A binder for this site on bleomycin resistance protein has to deal with two kinds of chemistry at once. The target's strands and loops present aromatic rings, which gain from being covered, right beside acidic and basic groups, which are costly to remove from water unless they find a polar partner.

Target sequence: MVNAAVTFGQPSPILRIFDDEKAREFYCHFLGFRLVWEHRFEPGLPLYAEVERAGLRLHLSGHHGDACPGSTVFVRMTGIRAFQAELLARNYGFARPGIEALPWGLVMEIADPFGNRLRFCEETPEA

The starting design is a minibinder of 68 residues: SALERVKARIVEIVNERNPGSDFRIVFAPLRGDILYAFLKDQKSGAHKLAFAEVEDGKIQALSWRTLQ

This is the structural model for those sequences.
């Protein structure tokens, strides 16, 4: 007998990073995420941070064993062409993202400097 | 305050589960219902991150892991 419903909220993926400055440049300056909070136990020790944009929350961890490098996060969104245009205009030297048209929608995959990938998808009813 | 009582309880539980340690919270941001408590063992220097789901001043769920 179930006494309470099980629900799940939006996940906050934890992505492995290896360089704090490159992480800030990629996630905050290039992708436009806002730094919500960060923590470092001592100068020189790994960073742990939460970044957010438009409801997407990510944790960035430099701690060994905390997150597996090379992770991919699939993100449903709207406004993907406007987002692509924004990224192309920023000219930070990161890869220039392209949009691929697939049967289920428009997909734009962006690799961070550490081997993680963000796979953005704007689903369409006709795709 | 209710938040300070939650923090104190987290510290108590973590130290109970790690005999001989003296973990204390050094930073603990709250985002929505989740308290992300960063702890440092005053004896060994070990670091932990605890995740506490807090509702009405009570811990609904608590887990943690060691940070390296």
């Amino acid at each position: 007998m179930v006494n309470a419903a099980v629900t799940f909220g939006q996940p906050s993926p934890i992505l492995r990073i290896f360089d704090d400055e490159k992480a800030r440049e990629f996630y905050c300056h290039f992708l436009g995420f806002r730094l919500v909070w960060e923590h470092r136990f001592e100068p020189g020790l790994p960073l742990y941070a939460e970044v957010e944009r438009a409801g997407l929350r990510l944790h960035l961890s430099g701690h060994h064993g905390d997150a597996c490098p090379g992770s991919t996060v699939f993100v449903r969104m709207t406004g993907i062409r406007a987002f692509q245009a924004e990224l192309l205009a920023r000219n930070y030297g990161f890869a220039r993202p392209g949009i691929e048209a697939l049967p289920w929608g428009l997909v734009m995959e962006i690799a961070d400097p550490f081997g993680n990938r963000l796979r953005f998808c704007e689903e369409t009813p006709e795709a | 305050s209710a938040l300070e009582r939650v923090k104190a309880r987290i510290v108590e539980i973590v130290n109970e589960r790690n005999p001989g340690s003296d973990f204390r919270i050094v930073f603990a941001p709250l985002r929505g219902d989740i308290l992300y408590a960063f702890l440092k063992d005053q004896k060994s220097g070990a670091h932990k991150l605890a995740f506490a789901e807090v509702e009405d001043g009570k811990i609904q769920a608590l887990s943690w892991r060691t940070l390296q």

All structures and binding outcomes here are computational predictions, and none has been measured by experiment.

In the starting complex, the binder's first three strands face the target's Trp37, His39, Phe41 and Tyr48, while its fourth strand and tail meet the target loop carrying His63, His64 and Asp66. Each step makes one or more mutations in the binder and compares the result with the running best, which at first is the starting design.

The first step, Phe27Asn/His47Met/Gln68Leu, ranks worse. Beforehand, the binder's Phe27 rests on the target's Trp37 and His39, its His47 on the target's Phe41, and its Gln68 forms backbone hydrogen bonds with the target's His63 and His64. The variant cannot be placed reliably, so its contacts are unknown. Losing two rings that cover target rings is a plausible cost, but no single mutation can be blamed.

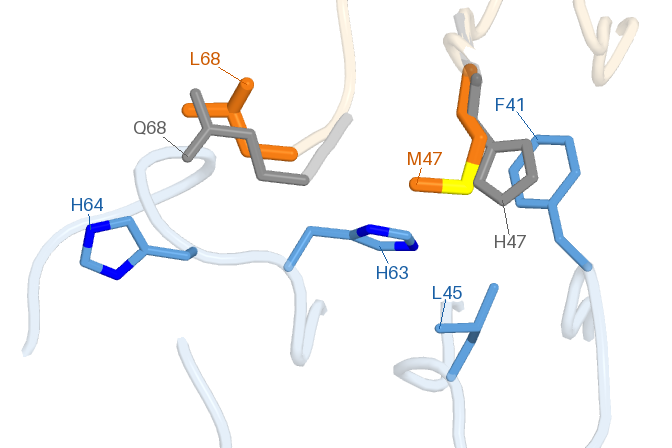
Gln68Leu and His47Met near the target's Phe41, His63 and His64, with old side chains in gray, new ones in orange and target residues in blue. Dashes in these pictures mark polar contacts in a single prediction; the discussion ignores those that don't recur across predictions.

With Phe27Asn/Arg31Glu/Phe38His, computed binding goes down sharply. The binder's Arg31 originally forms salt bridges with the target's Glu50 and Glu52, although it also lies near the target's Arg34 and Arg57. A glutamate would face those two acids with a like charge, while the other mutations make two nonpolar contacts polar. Any of these could contribute, and no dependable model of the complex emerges.

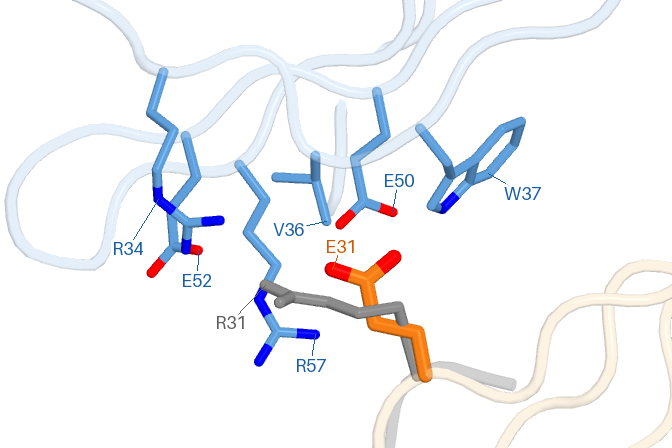
Arg31Glu, overlaid on the earlier design's pose, among the target's Arg34, Glu50, Glu52 and Arg57.

Gln60Lys ranks about the same and is not kept. This position on the binder's fourth strand has no lasting contact with the target as either glutamine or lysine, so the added charge apparently has nothing to act on.

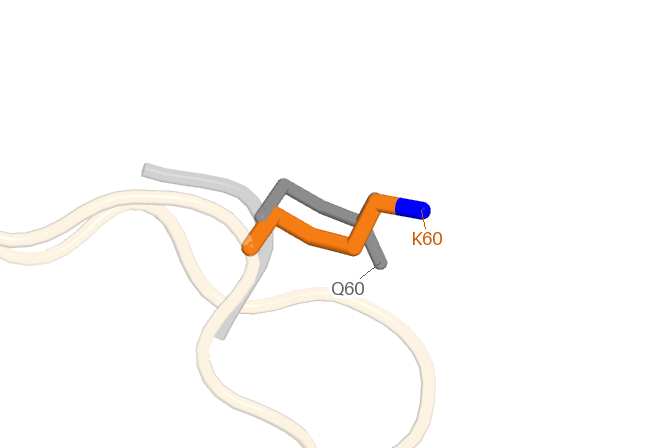
Gln60Lys, with no target residue near enough to be shown.

Tyr36Leu/His47Gln/Leu49Ala is predicted to diminish binding greatly. In the running best, the binder's Tyr36 lies against the target's Trp37 and His59, and its His47 and Leu49 meet the target's Phe41 and Tyr48, respectively. The mutations remove two rings and cut a leucine back to a methyl group. This probably leaves the target's aromatic surface poorly covered, though the variant's position is uncertain.

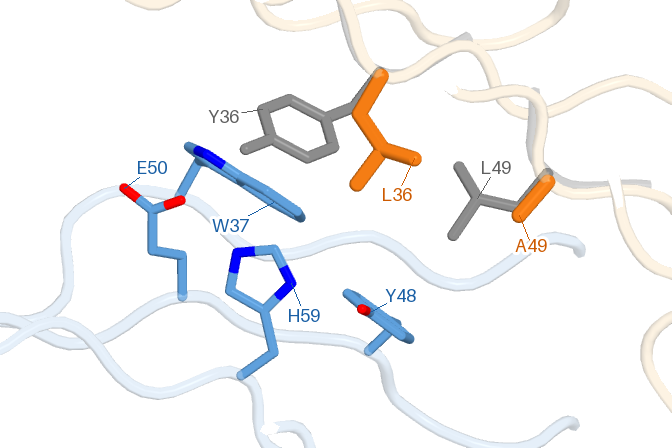
Tyr36Leu and Leu49Ala beside the target's Trp37, Tyr48 and His59.

Phe38His on its own ranks far worse. From the second strand, the binder's Phe38 reaches into a cluster formed by the target's Trp37, His39, Phe41 and Tyr48. Histidine is also flat and aromatic, but it is smaller, and its nitrogens need hydrogen-bond partners when buried. This one change leaves the binder without a clear placement, which suggests that the cluster needs more than just any ring.

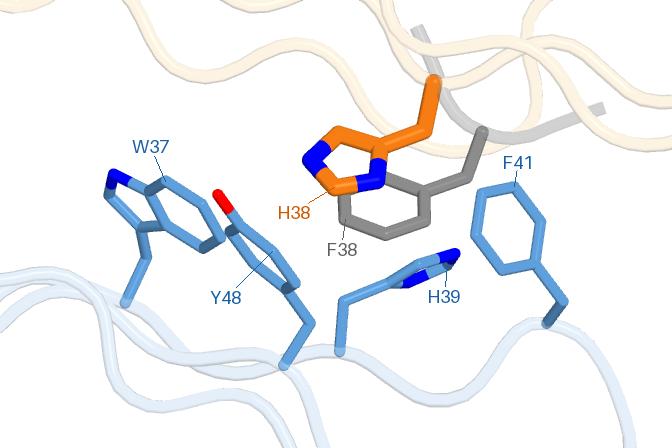
Phe38His amid the target's Trp37, His39, Phe41 and Tyr48.

The next step, Tyr36Ile, sends computed binding down. Isoleucine is hydrophobic and generally suits a strand, but it lacks the broad face that tyrosine offers to the target's Trp37 and His59. The new contacts cannot be read with confidence, so the likely lesson, that shape counts here as well as hydrophobicity, remains an inference.

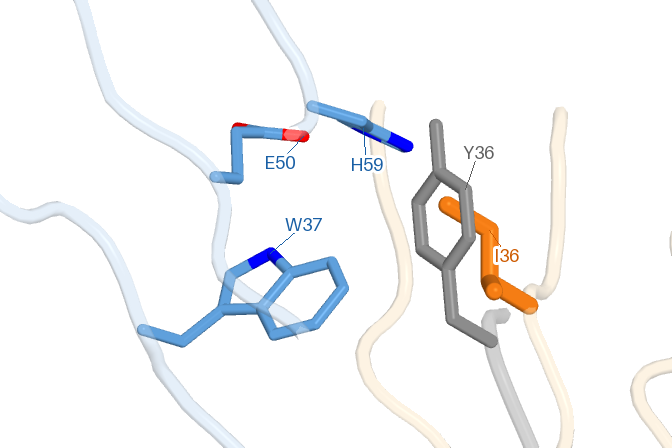
Tyr36Ile next to the target's Trp37, Glu50 and His59.

For Phe38Leu, the prediction is greatly diminished binding, with no well-defined complex. Leucine keeps the position nonpolar, so polarity alone cannot account for both this result and the one with histidine. Together they suggest that the target's aromatic cluster favors the combination that phenylalanine supplies: size, flatness and a nonpolar surface.

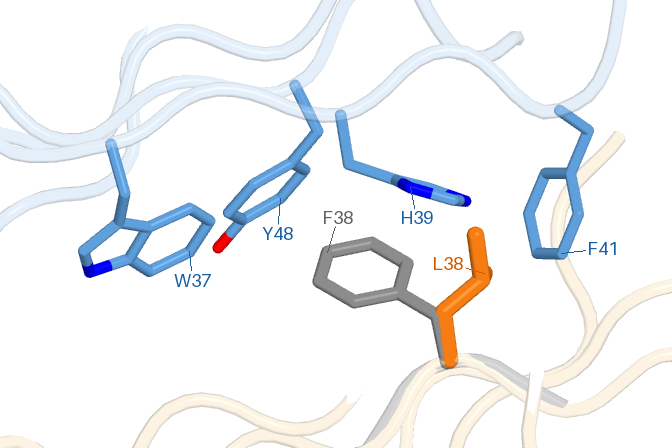
Phe38Leu, superimposed on the earlier design's pose, with the target's Trp37, His39, Phe41 and Tyr48.

Val26Ile/Phe38Leu/Lys40Glu ranks far worse. The binder's Val26 and Lys40 both start out against the target's Phe41, and the lysine also pairs with the target's Glu42, which a glutamate could repel. The variant's contacts are unresolved, however, and Phe38Leu alone already causes a large drop, so the step says little about the other two mutations.

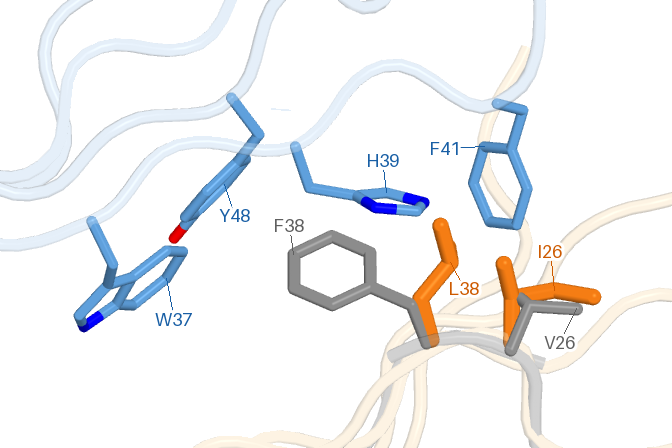
Phe38Leu and Val26Ile, laid over the earlier design's pose, near the target's Trp37, His39, Phe41 and Tyr48.

Pro29Val is predicted to boost binding, and the variant becomes the running best. Valine sits against the target's Trp37 just as proline did, and the binder's nearby Arg31 now touches that tryptophan too. Proline restricts the backbone and lacks an amide hydrogen, whereas valine is well suited to strands. The first strand may therefore settle more comfortably against the target, which would explain why the new contact appears at a neighbor.

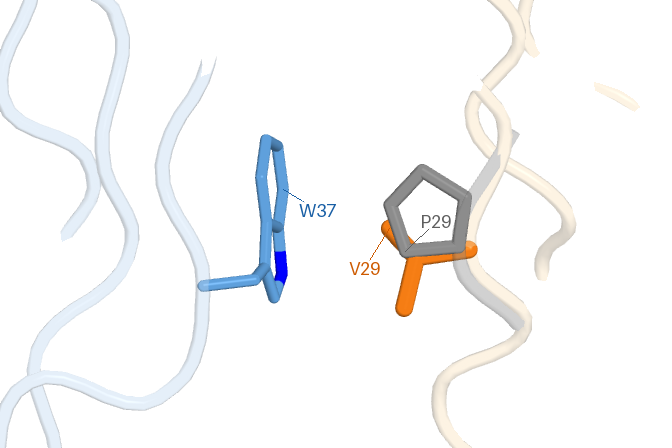
Pro29Val beside the target's Trp37.

After Gly32Asp/Tyr36Ser/Leu39Ile, computed binding goes down steeply. In the running best, the binder's Gly32 has no steady partner and its Leu39 only grazes the target's Phe41, while its Tyr36 covers the target's Trp37 and His59. Shrinking that tyrosine to serine is the natural suspect, given the result with isoleucine. Still, the variant yields no trustworthy arrangement, and the three effects cannot be separated.

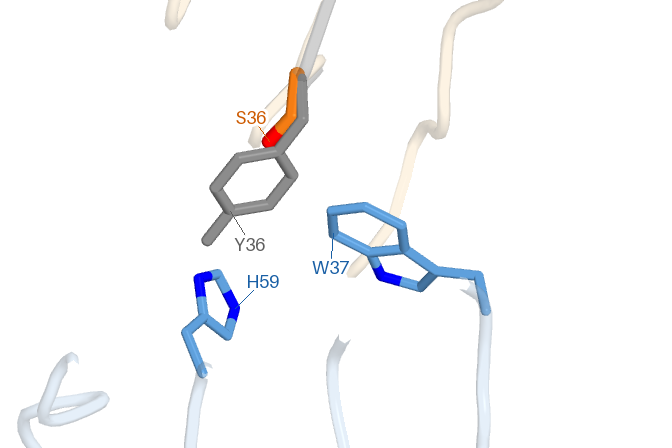
Tyr36Ser, overlaid on the earlier design's pose, with the target's Trp37 and His59.

Gly32Asp/Ala61Ser ranks better, and both mutations are carried forward. In a binder loop, the new Asp32 forms a salt bridge with the target's Arg57, while binder position 61 makes no steady contact before or after. The charge pair is the visible explanation, although neither mutation is tested alone. Gly32Asp was also part of the preceding step, a reminder that a poor combination does not rule out each of its members.

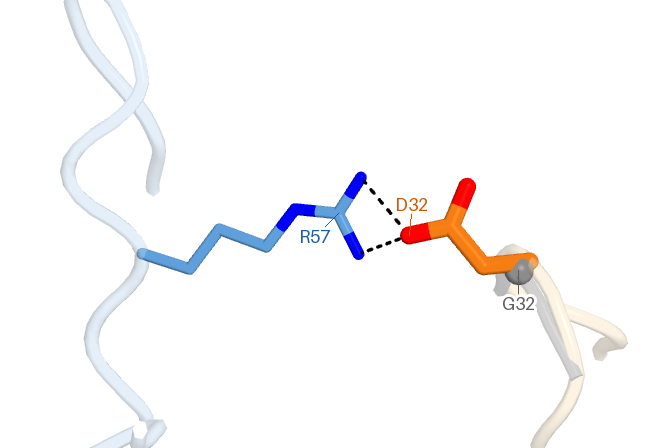
Gly32Asp and the target's Arg57.

Arg65Met/Leu67Ala/Gln68Leu is predicted to diminish binding severely. All three residues engage one target loop: the binder's Arg65 makes a salt bridge with the target's Asp66 and a hydrogen bond to its backbone, the binder's Leu67 leans on the target's His63 and Asp66, and the backbone of its Gln68 bonds to the same histidine. Removing the charge and trimming the leucine plausibly loosens this end of the interface, but the modeled placement is too uncertain to show it.

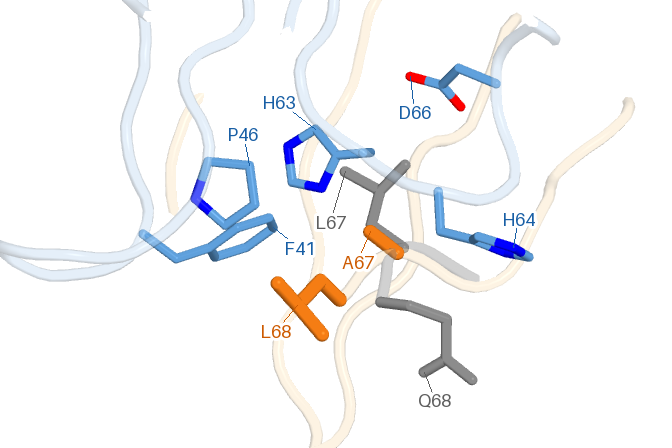
Gln68Leu and Leu67Ala near the target's His63, His64 and Asp66.

Val26Ile/Phe27Lys/Arg65Lys ranks worse. The binder's Ile26 keeps the contact with the target's Phe41. Its Lys27 still meets the target's His39 and adds a hydrogen bond to the backbone of the target's Glu38, but no longer covers the neighboring Trp37. Its Lys65 retains the salt bridge with the target's Asp66 while losing the bond to that residue's backbone. Either loss could matter, and the new hydrogen bond apparently does not compensate.

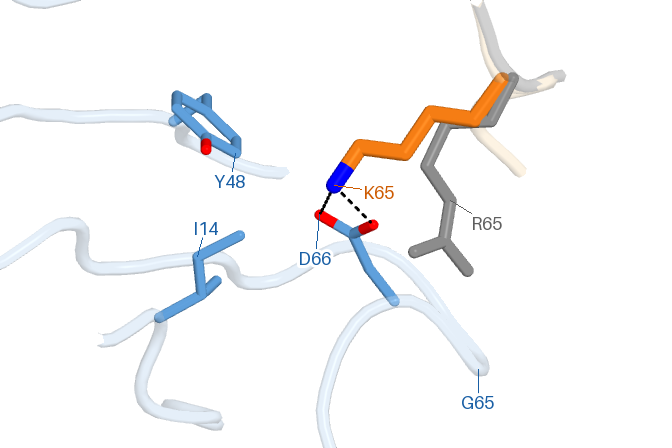
Arg65Lys with the target's Ile14, Tyr48 and Asp66.

With Lys48Met/Phe51Glu/Glu55Lys, computed binding goes up, and all three mutations join the running best. They lie on the binder's third strand, where position 48 only brushes the target's Phe41 before and after, and the other two have no persistent contact. The contacts do not explain the gain. An effect on the binder's own fold or charge distribution is possible, but speculative.

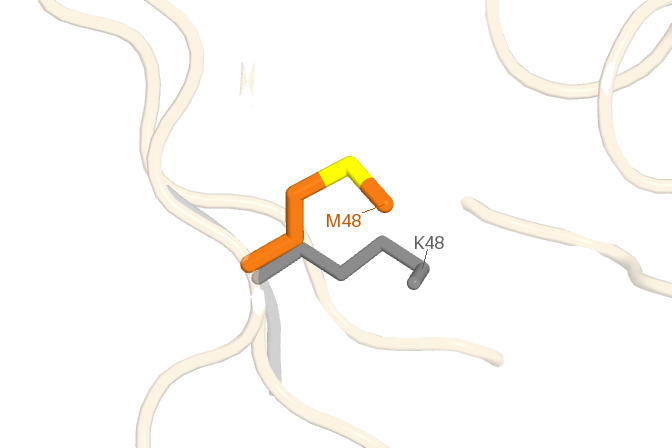
Lys48Met, with no target residue close enough to be drawn.

Lys40Gln leaves computed binding essentially unchanged, so lysine stays. The salt bridge with the target's Glu42 disappears, and glutamine makes only a glancing contact with the target's Phe41. That bridge seems to contribute little, as can happen when the attraction between two charges scarcely repays their loss of water.

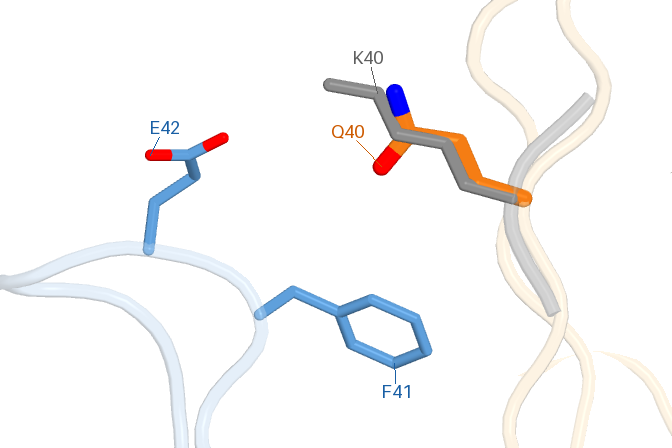
Lys40Gln beside the target's Phe41 and Glu42.

Arg31Tyr/Tyr36Leu ranks far worse, and the variant has no convincing placement. By now the binder's Arg31 lies along the target's Val36 and Trp37 as well as bridging to the target's Glu50 and Glu52. Tyrosine could supply surface but not the charge. Meanwhile, leucine at binder position 36 removes the ring facing the target's Trp37 and His59. Both changes are plausible costs, in unknown proportions.

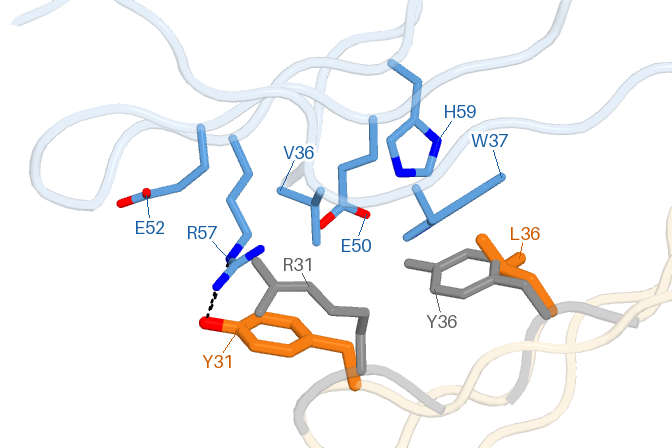
Arg31Tyr and Tyr36Leu among the target's Val36, Trp37, Glu50, Glu52 and His59.

Gln68Asn makes no appreciable difference to the ranking and is not adopted. The binder's terminal residue bonds to the target's His63 and His64 through its backbone, and asparagine preserves these bonds. Shortening the side chain presumably matters little because the main chain provides the contact.

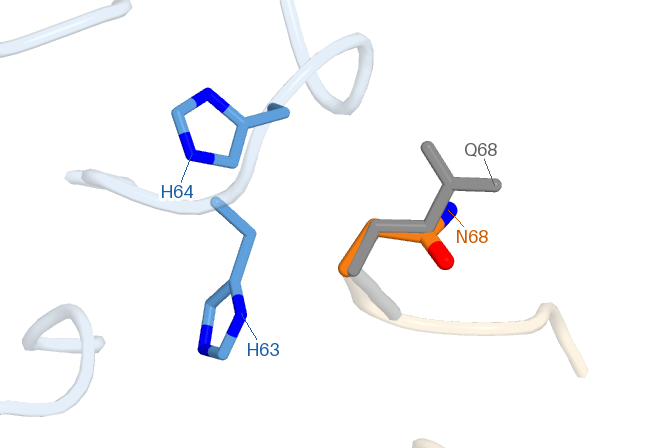
Gln68Asn next to the target's His63 and His64.

Arg65Tyr is predicted to diminish binding by a wide margin. In the running best, the binder's Arg65 forms a hydrogen bond with the target's Tyr48 and a salt bridge with the target's Asp66. Tyrosine is neutral and much less flexible, so it probably cannot reproduce this arrangement, though its actual contacts are undetermined. Set beside Lys40Gln, the result suggests that residues making salt bridges can differ greatly in worth.

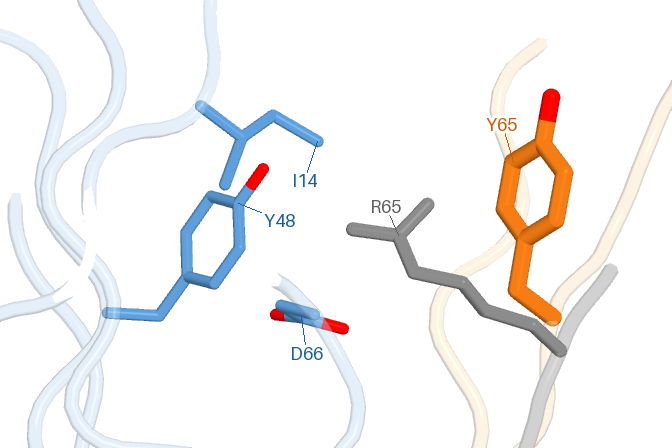
Arg65Tyr near the target's Ile14, Tyr48 and Asp66.

Phe27Thr ranks worse. Where phenylalanine spans the target's Trp37 and His39, threonine hardly reaches the histidine and loses the tryptophan altogether. Threonine is comfortable in strands, so lost coverage is the likelier cause. That reading also fits the earlier combinations containing asparagine or lysine at this position.

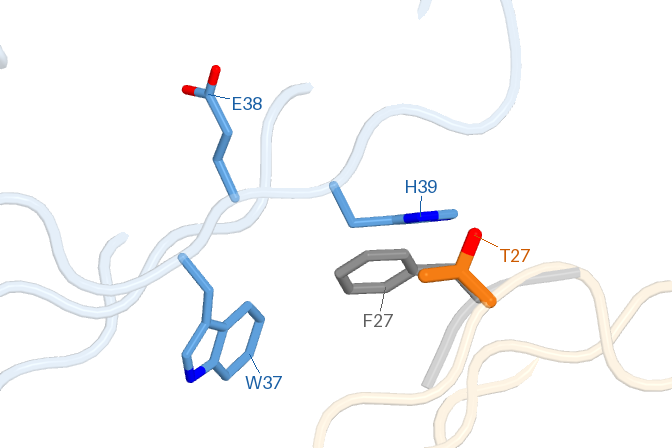
Phe27Thr beside the target's Trp37, Glu38 and His39.

The best design overall carries Pro29Val/Gly32Asp/Lys48Met/Phe51Glu/Glu55Lys/Ala61Ser. It ranks far better than the starting design, and its interface is predicted with confidence.

Final sequence: SALERVKARIVEIVNERNPGSDFRIVFAVLRDDILYAFLKDQKSGAHMLAEAEVKDGKIQSLSWRTLQ

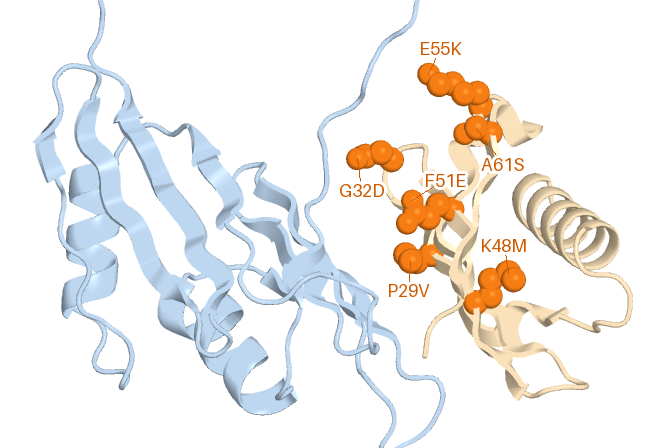
The whole final complex, with the target in pale blue, the binder in pale orange and the side chains that differ from the start as orange spheres.

For this target, the predictions favor a binder that meets rings with rings. Binder position 38 calls for phenylalanine against the target's Trp37, His39, Phe41 and Tyr48, with even histidine or leucine a poor substitute. The binder's Phe27 and Tyr36 extend the coverage around the target's Trp37, and each fares better than the nonaromatic residue tested alone in its place. Next to the same tryptophan, valine is preferred to proline at binder position 29.

Around this core, the favored design matches charges locally: binder Arg31 with the target's Glu50 and Glu52, binder Asp32 with the target's Arg57, and binder Arg65 with the target's Asp66. Only the last of these is supported by a single mutation. There appears to be more freedom at binder positions 40 and 60, and at 68 when the backbone hydrogen bonds survive. The predictions argue against shrinking the aromatic side chains or making them polar, against replacing Arg65 with a neutral ring and, more tentatively, against removing or reversing the charge of Arg31.